# Fitting an antibody to a carrier domain

A surface that mixes charged, polar and oily groups poses a chemical problem: a binder must cover the oily parts while compensating every polar group it takes out of water. Here that surface belongs to the carrier domain of the hydroxamate-type ferrichrome siderophore peptide synthetase of Schizosaccharomyces pombe, and the binder is an antibody Fv.

Target: DGFQEKVILTISDFASIPFEKLSLNTKLSTIGIDSISAIQLSKDLREIFHLRISALDILNSSTINSLIRKLKRRR

Starting design: VH: QITLKESGPTLVKPTQTLTLTCTFSGFSLDDPTIGVSWIRQPPGKALEWLALIFLDIDIFNNPSLKSRLTVTKDTSKNQVVLTMTNMDPVDTATYYCARSENPGFPDYWGQGTLVTVSS VL: DIQMTQSPSSLSTSVGDRVTITCRASQGINKNLAWYQQKPGKAPKLLIYEASSLQSGVASRFSGSGSGTDFTFTISSLQPEDVATYFCQQKFRGKRTFGQGTKLEIK

Folding the sequences together gives this model.
């Protein structure tokens, strides 16, 4: 899935974690996504993908997969 | 093995559009974890990271410059092209392209090309 | 954004001396910092990544340390070929910022 791959690559760059170490089941809390970083990640996702996404949306996403599903709904 | 080279005009007039091409060898942008960055250095000043492209994702460092910048790639030619509109004398700098592995640091750089913006 | 402040801006010392250059980040960046060497008229060369990891092919007299906000770059014994400008770069949370550089000269 091209969109899924793009989202995972964006998170990889943001969190400074190699792409191959991330999976759909990876919990956002384990890769350092907290309330402060979620603000910046939401800004990056809005700029890159042109989607309305908030820091709260990110914080309410337990895994990369759940965040991707939210982003897909907003396309 | 890994090389990058910047090419394009060395002199542009204010308001003109700058187009620079980075031609590289020894790696491929088909690998989604490999990217090319554009970085500039005004004479005697700090380096400024401008943009990164990997896969079809563009990341721009300075929001005030984002509207002026376009980065595109041609994977079959091993090229990345930077376009910067509405050039101003403050944009005079040496422009570099550099390879990086996401999420790593730029590890291979081109030699750079000085672009002077002057009437 | 995260600002990087380098110290000193210039340094003149003797062959064989120990050289120390510092970078301070305006907020914590863990170990997401690199050090580069740039000789006049040349492109930067990556020396140290992830604060302390030596890049392949780089002489062992170069080292780095630090975490969080304070980082140190060291040349254990200065050689004539080390005359250059040295600068740090952070890459944290999707942004990349360079220090202003430290010009190193030999007395």

All structures and binding outcomes here are predictions, with no measurements behind them. Numbering is sequential along each chain. Antibody residues are marked heavy or light, and unmarked residues are the target's. Each round edits the template, the best design so far.

## The heavy-chain loops

Problem 1. Does the heavy P103Y variant hold the target as well as the starting design?

Solution. No, its predicted hold is far weaker. Heavy P103, in CDR-H3, rests against the target loop of S16, I17 and P18. With tyrosine, no reliable pose emerges. Proline's compact, rigid ring probably suits this spot, and it stays.

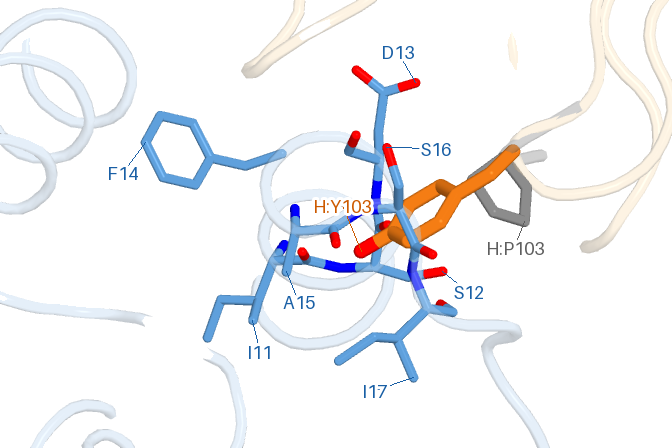
Heavy P103Y laid onto the template's pose near S16 and I17, with the old side chain gray, the new one orange and target residues blue. Only one of the repeated predictions is pictured each time, with dashes for its possible hydrogen bonds; the text goes by what most predictions agree on, which may be fewer bonds.

Problem 2. Is heavy L55W with heavy P103N better, worse or the same for binding?

Solution. Worse, by prediction. Heavy L55 lies against E5 and L9, and heavy P103 against the target loop, but the variant cannot be placed with confidence. Tryptophan's bulk or the loss of proline's rigidity could be responsible. Neither edit is kept.

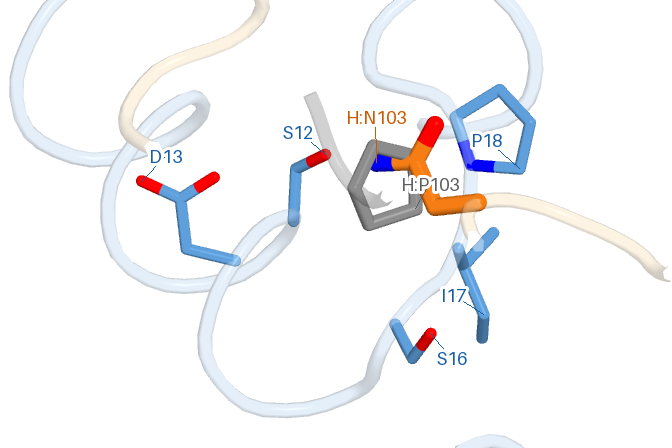
Heavy P103N beside target S16, I17 and P18.

Problem 3. After heavy F54W, does binding go down?

Solution. No, predicted binding stays about level. Heavy F54 touches L9 and D13, whereas tryptophan retains only D13. Heavy N102 also stops packing against D13, and light R93 loses its bonds to F14 and D34. The contacts do not explain why this costs so little. The template is unchanged.

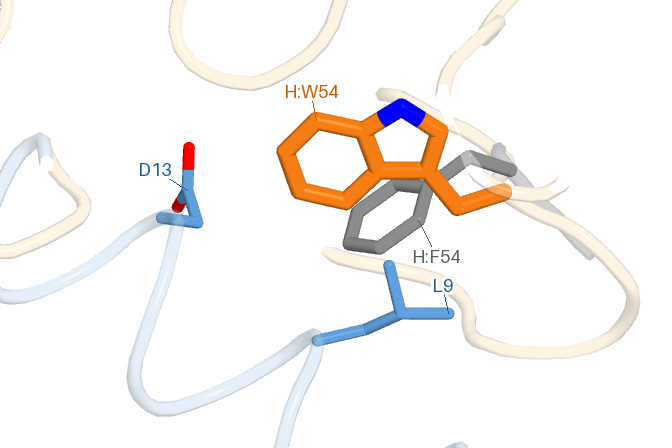
Heavy F54W beside target L9 and D13.

## CDR-L3 and CDR-H2

Problem 4. Light R93N: keep or toss?

Solution. Keep; predicted binding improves greatly, making this the template. Arginine touches F14 and S37 and forms a salt bridge with D34. Asparagine retains just the packing and backbone hydrogen bond with F14, while heavy L55 eases away from E5 and L9. These losses do not explain the gain. Perhaps a small neutral side chain is cheaper to immobilize and strip of water.

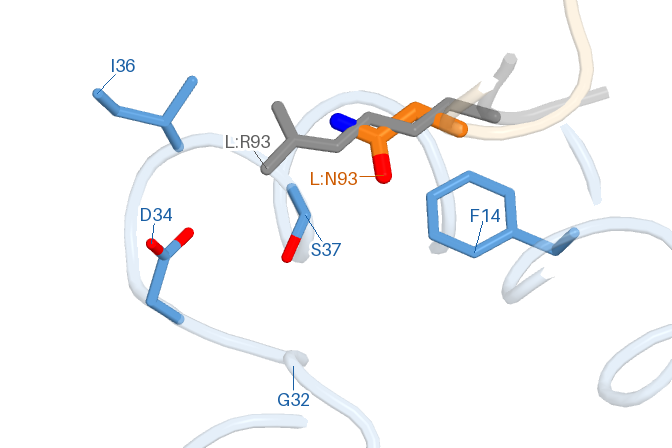
Light R93N near target F14, D34 and S37.

Problem 5. With light F92L and light R96H, does the antibody hold on as well as before?

Solution. No, it is predicted to hold less well, so both are dropped. Light F92 only grazes F14, while light R96 forms a salt bridge with D13. Neither replacement keeps a lasting contact, and light K91 loses its hydrogen bonding to S16. Histidine, shorter and mostly neutral, plausibly serves D13 poorly, though the edits are not separated.

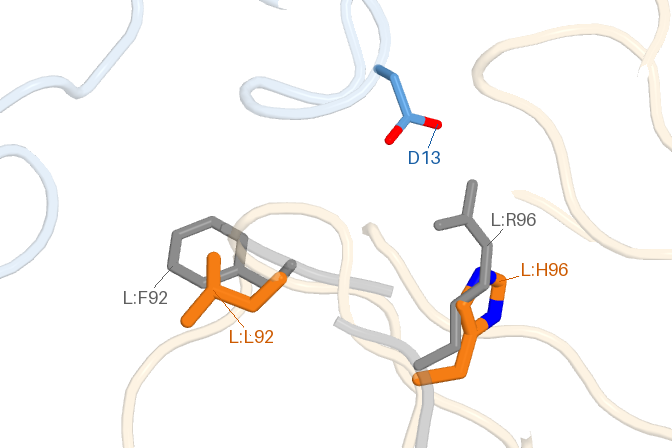
Light R96H and light F92L with target D13.

Problem 6. Is heavy L55D better than the template, worse or the same?

Solution. Far worse in the prediction, and it is discarded. Leucine now only brushes L9, yet aspartate leaves no dependable pose. A carboxylate may be unwelcome beside oily L9 and near acidic E5.

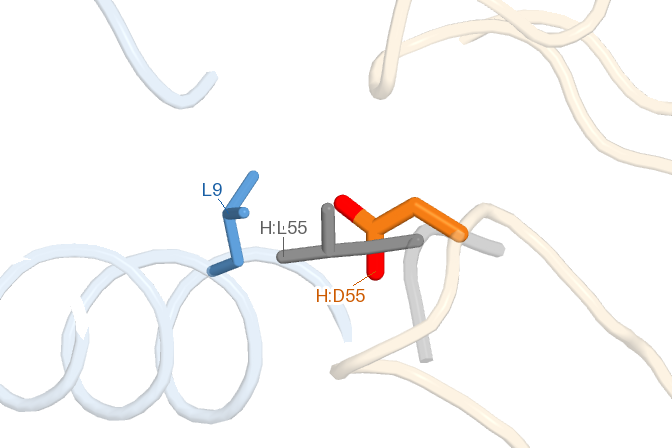
Heavy L55D laid onto the template's pose beside target L9.

Problem 7. Does binding fall after light K91Q and light G94I?

Solution. Yes, predicted binding falls sharply, and the template stands. Light K91 hydrogen-bonds to S16, and the backbone of light G94 bonds to that of F14. The variant has no trustworthy pose. Glutamine removes a charge and branched isoleucine restricts the backbone, so either could unsettle the loop.

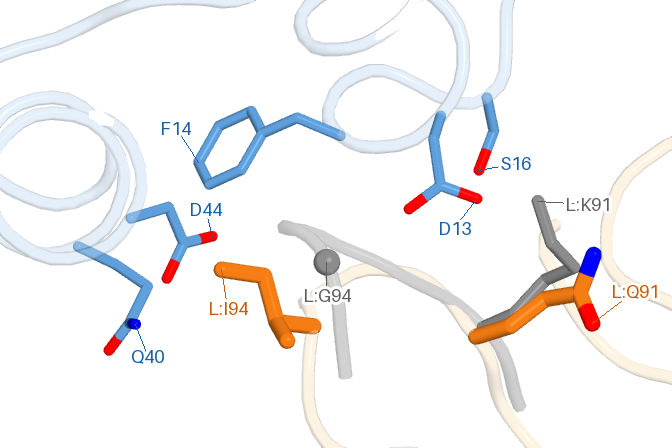
Light K91Q and light G94I laid onto the template's pose near target D13, F14 and S16.

Problem 8. Light K91L alone: keep or toss?

Solution. Toss; computed binding worsens greatly, with no convincing pose. Leucine's side chain cannot hydrogen-bond to S16 or offer a positive charge near D13, which suggests that lysine's polar tip matters in its own right.

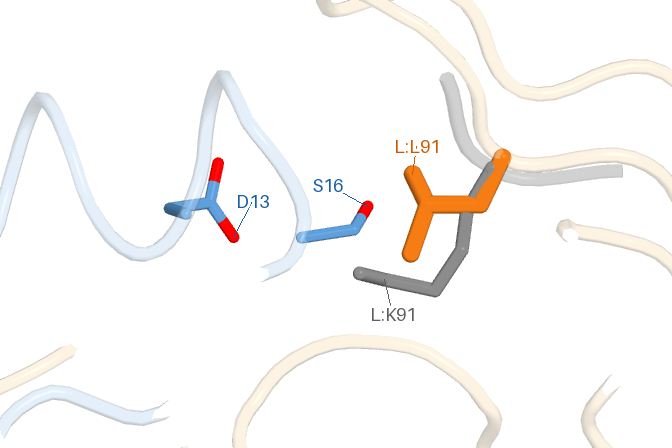
Light K91L laid onto the template's pose beside target D13 and S16.

Problem 9. Does a variant with heavy D56W and light R96Y keep the template's grip?

Solution. No, its expected grip is far weaker, and it is set aside. Heavy D56 forms a salt bridge with K6, as light R96 does with D13. Neutral aromatic rings can reproduce neither, which may be why the variant's placement is uncertain. Each edit's share is unknown.

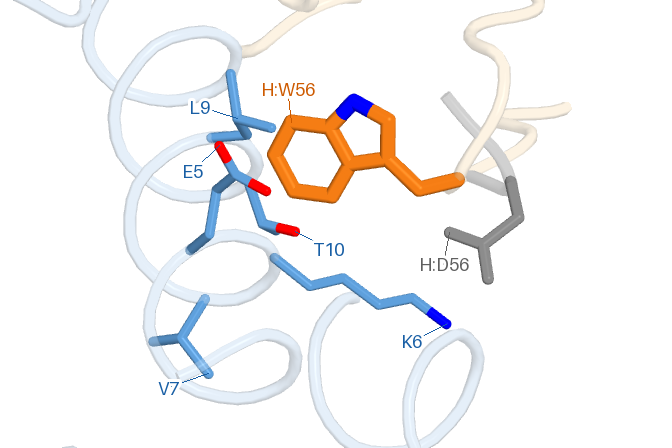
Heavy D56W laid onto the template's pose near target E5, K6 and L9.

## CDR-H1 and the rim of the site

Problem 10. Is heavy D31N with light K95R better, worse or the same?

Solution. Better, by prediction, and both join the template. Heavy position 31 has no persistent contact before or after. Light K95 barely reaches Q40 and D44, whereas arginine lies against Q40 and forms a salt bridge with D44. Light N93 also gains contact with S37. Arginine's longer reach is a plausible cause, although the heavy edit may contribute.

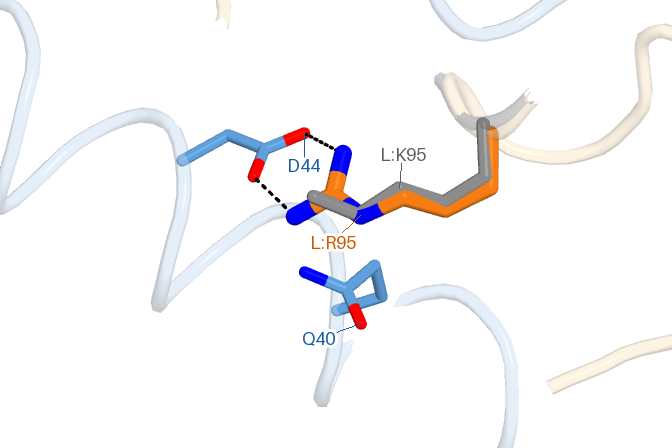
Light K95R beside target Q40 and D44.

Problem 11. After heavy T33V and heavy D58V, does binding decline?

Solution. No, predicted binding rises instead, and both are carried forward. Heavy T33 skims L9 and F19, while valine, with a methyl in place of the hydroxyl, settles against F19. Heavy position 58 only grazes I48 either way. Better nonpolar packing, removal of a charge, or both may help.

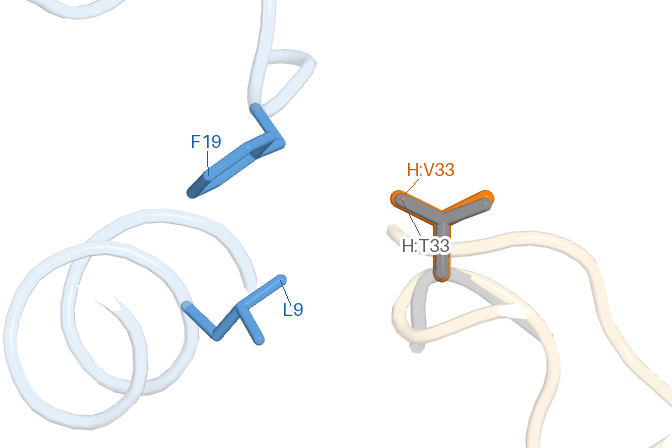
Heavy T33V beside target L9 and F19.

## Around D13 and F14

Problem 12. Heavy N102Y with light N93F: keep or toss?

Solution. Toss; modelled binding is far worse. Tyrosine at heavy 102 keeps contact with D13 and reaches L9, but gives up asparagine's hydrogen bond to S12. Phenylalanine at light 93 retains the F14 and S37 contacts and adds A15, and heavy I59 now meets L9. The added packing apparently cannot offset the lost bond or the burden of bulkier rings.

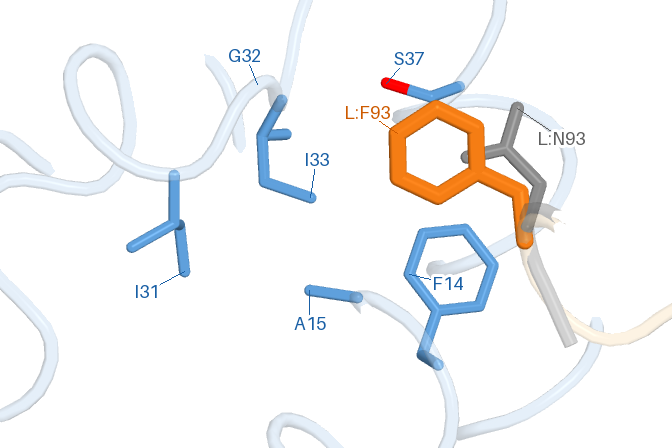
Light N93F near target F14, A15 and S37.

Problem 13. With light N93D and light R95S, is the target held as well as before?

Solution. No, the predicted hold is weaker, and neither stays. Aspartate still touches F14 but loses the backbone bond and the S37 contact. Serine lets go of Q40 and D44, and heavy N102 stops packing against D13. New contacts, from heavy P32 and heavy L55 to E5 and from heavy I59 to L9, seem insufficient. Both edits make the loop less positive, which may suit this acidic region poorly.

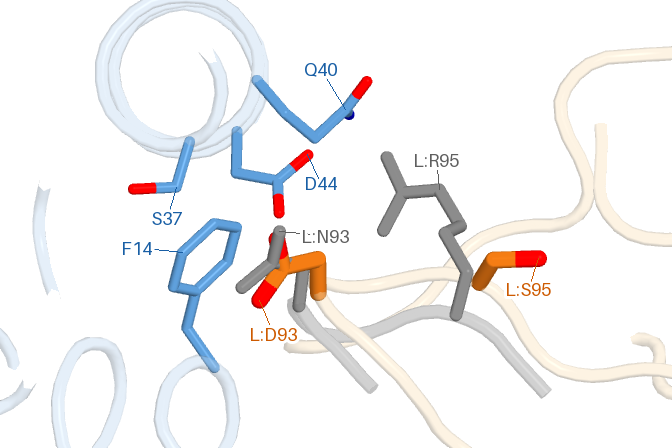
Light N93D and light R95S with target F14, S37, Q40 and D44.

Problem 14. Is heavy D56Q with heavy I59L better, worse or the same?

Solution. Worse, as computed, so the template remains. Glutamine only brushes K6, where aspartate packs and forms a salt bridge. Leucine keeps isoleucine's D13 contact and adds I48, while heavy L55 reaches E5. The lost charge pair probably outweighs this packing, though neither edit is tested alone.

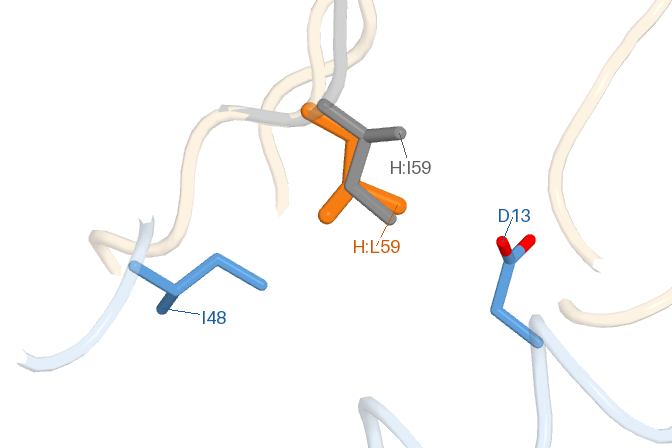
Heavy I59L beside target D13 and I48.

Problem 15. Does binding drop after light G94R?

Solution. Yes, predicted binding drops steeply, and glycine stays. Arginine gains packing and a salt bridge with D44, but the backbone hydrogen bond to F14 disappears. Glycine may permit a backbone shape that larger residues resist, which would also fit the isoleucine of round 7.

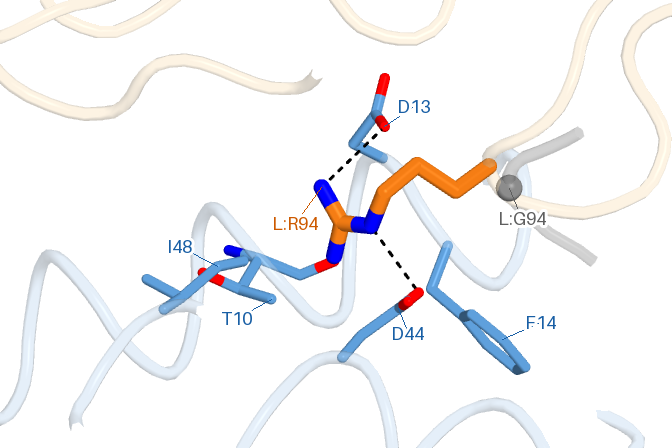
Light G94R near target D13, F14 and D44.

## What the target wants

The best design comes from round 11 and is predicted to bind far better than the start, with a confidently modelled interface. It carries heavy D31N, T33V and D58V, and light R93N and K95R.

Final design: VH: QITLKESGPTLVKPTQTLTLTCTFSGFSLDNPVIGVSWIRQPPGKALEWLALIFLDIVIFNNPSLKSRLTVTKDTSKNQVVLTMTNMDPVDTATYYCARSENPGFPDYWGQGTLVTVSS VL: DIQMTQSPSSLSTSVGDRVTITCRASQGINKNLAWYQQKPGKAPKLLIYEASSLQSGVASRFSGSGSGTDFTFTISSLQPEDVATYFCQQKFNGRRTFGQGTKLEIK

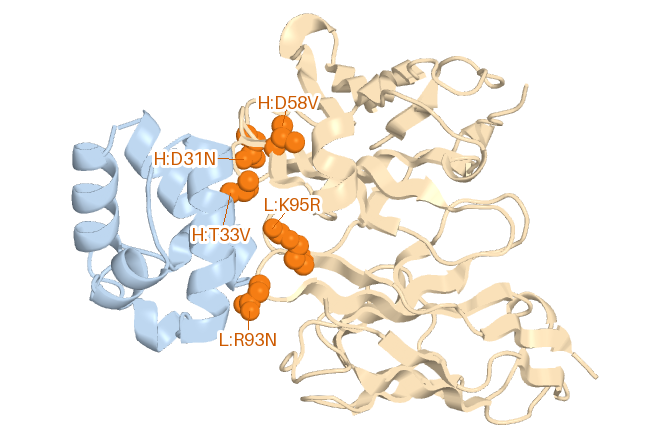
The final complex, with the target pale blue, the binder pale orange and side chains that differ from the start as orange spheres.

In the light chain, the predictions favor lysine at 91 for D13 and S16, small neutral asparagine at 93 and glycine at 94 for the F14 backbone, and arginines at 95 and 96 for D44 and D13. In the heavy chain, they favor aspartate at 56 for K6, asparagine at 102 for S12, and proline at 103 against the target loop. Nonpolar residues at heavy 33, 54 and 57 cover F19, L9 and I48. The preferences at heavy 33, 56 and 102 and light 95 and 96 rest on paired edits and are less certain.

The predictions disfavor an acid at heavy 55, a large aromatic ring at heavy 103, an oily residue at light 91, and extra contacts bought at the cost of hydrogen bonds to S12 or the F14 backbone.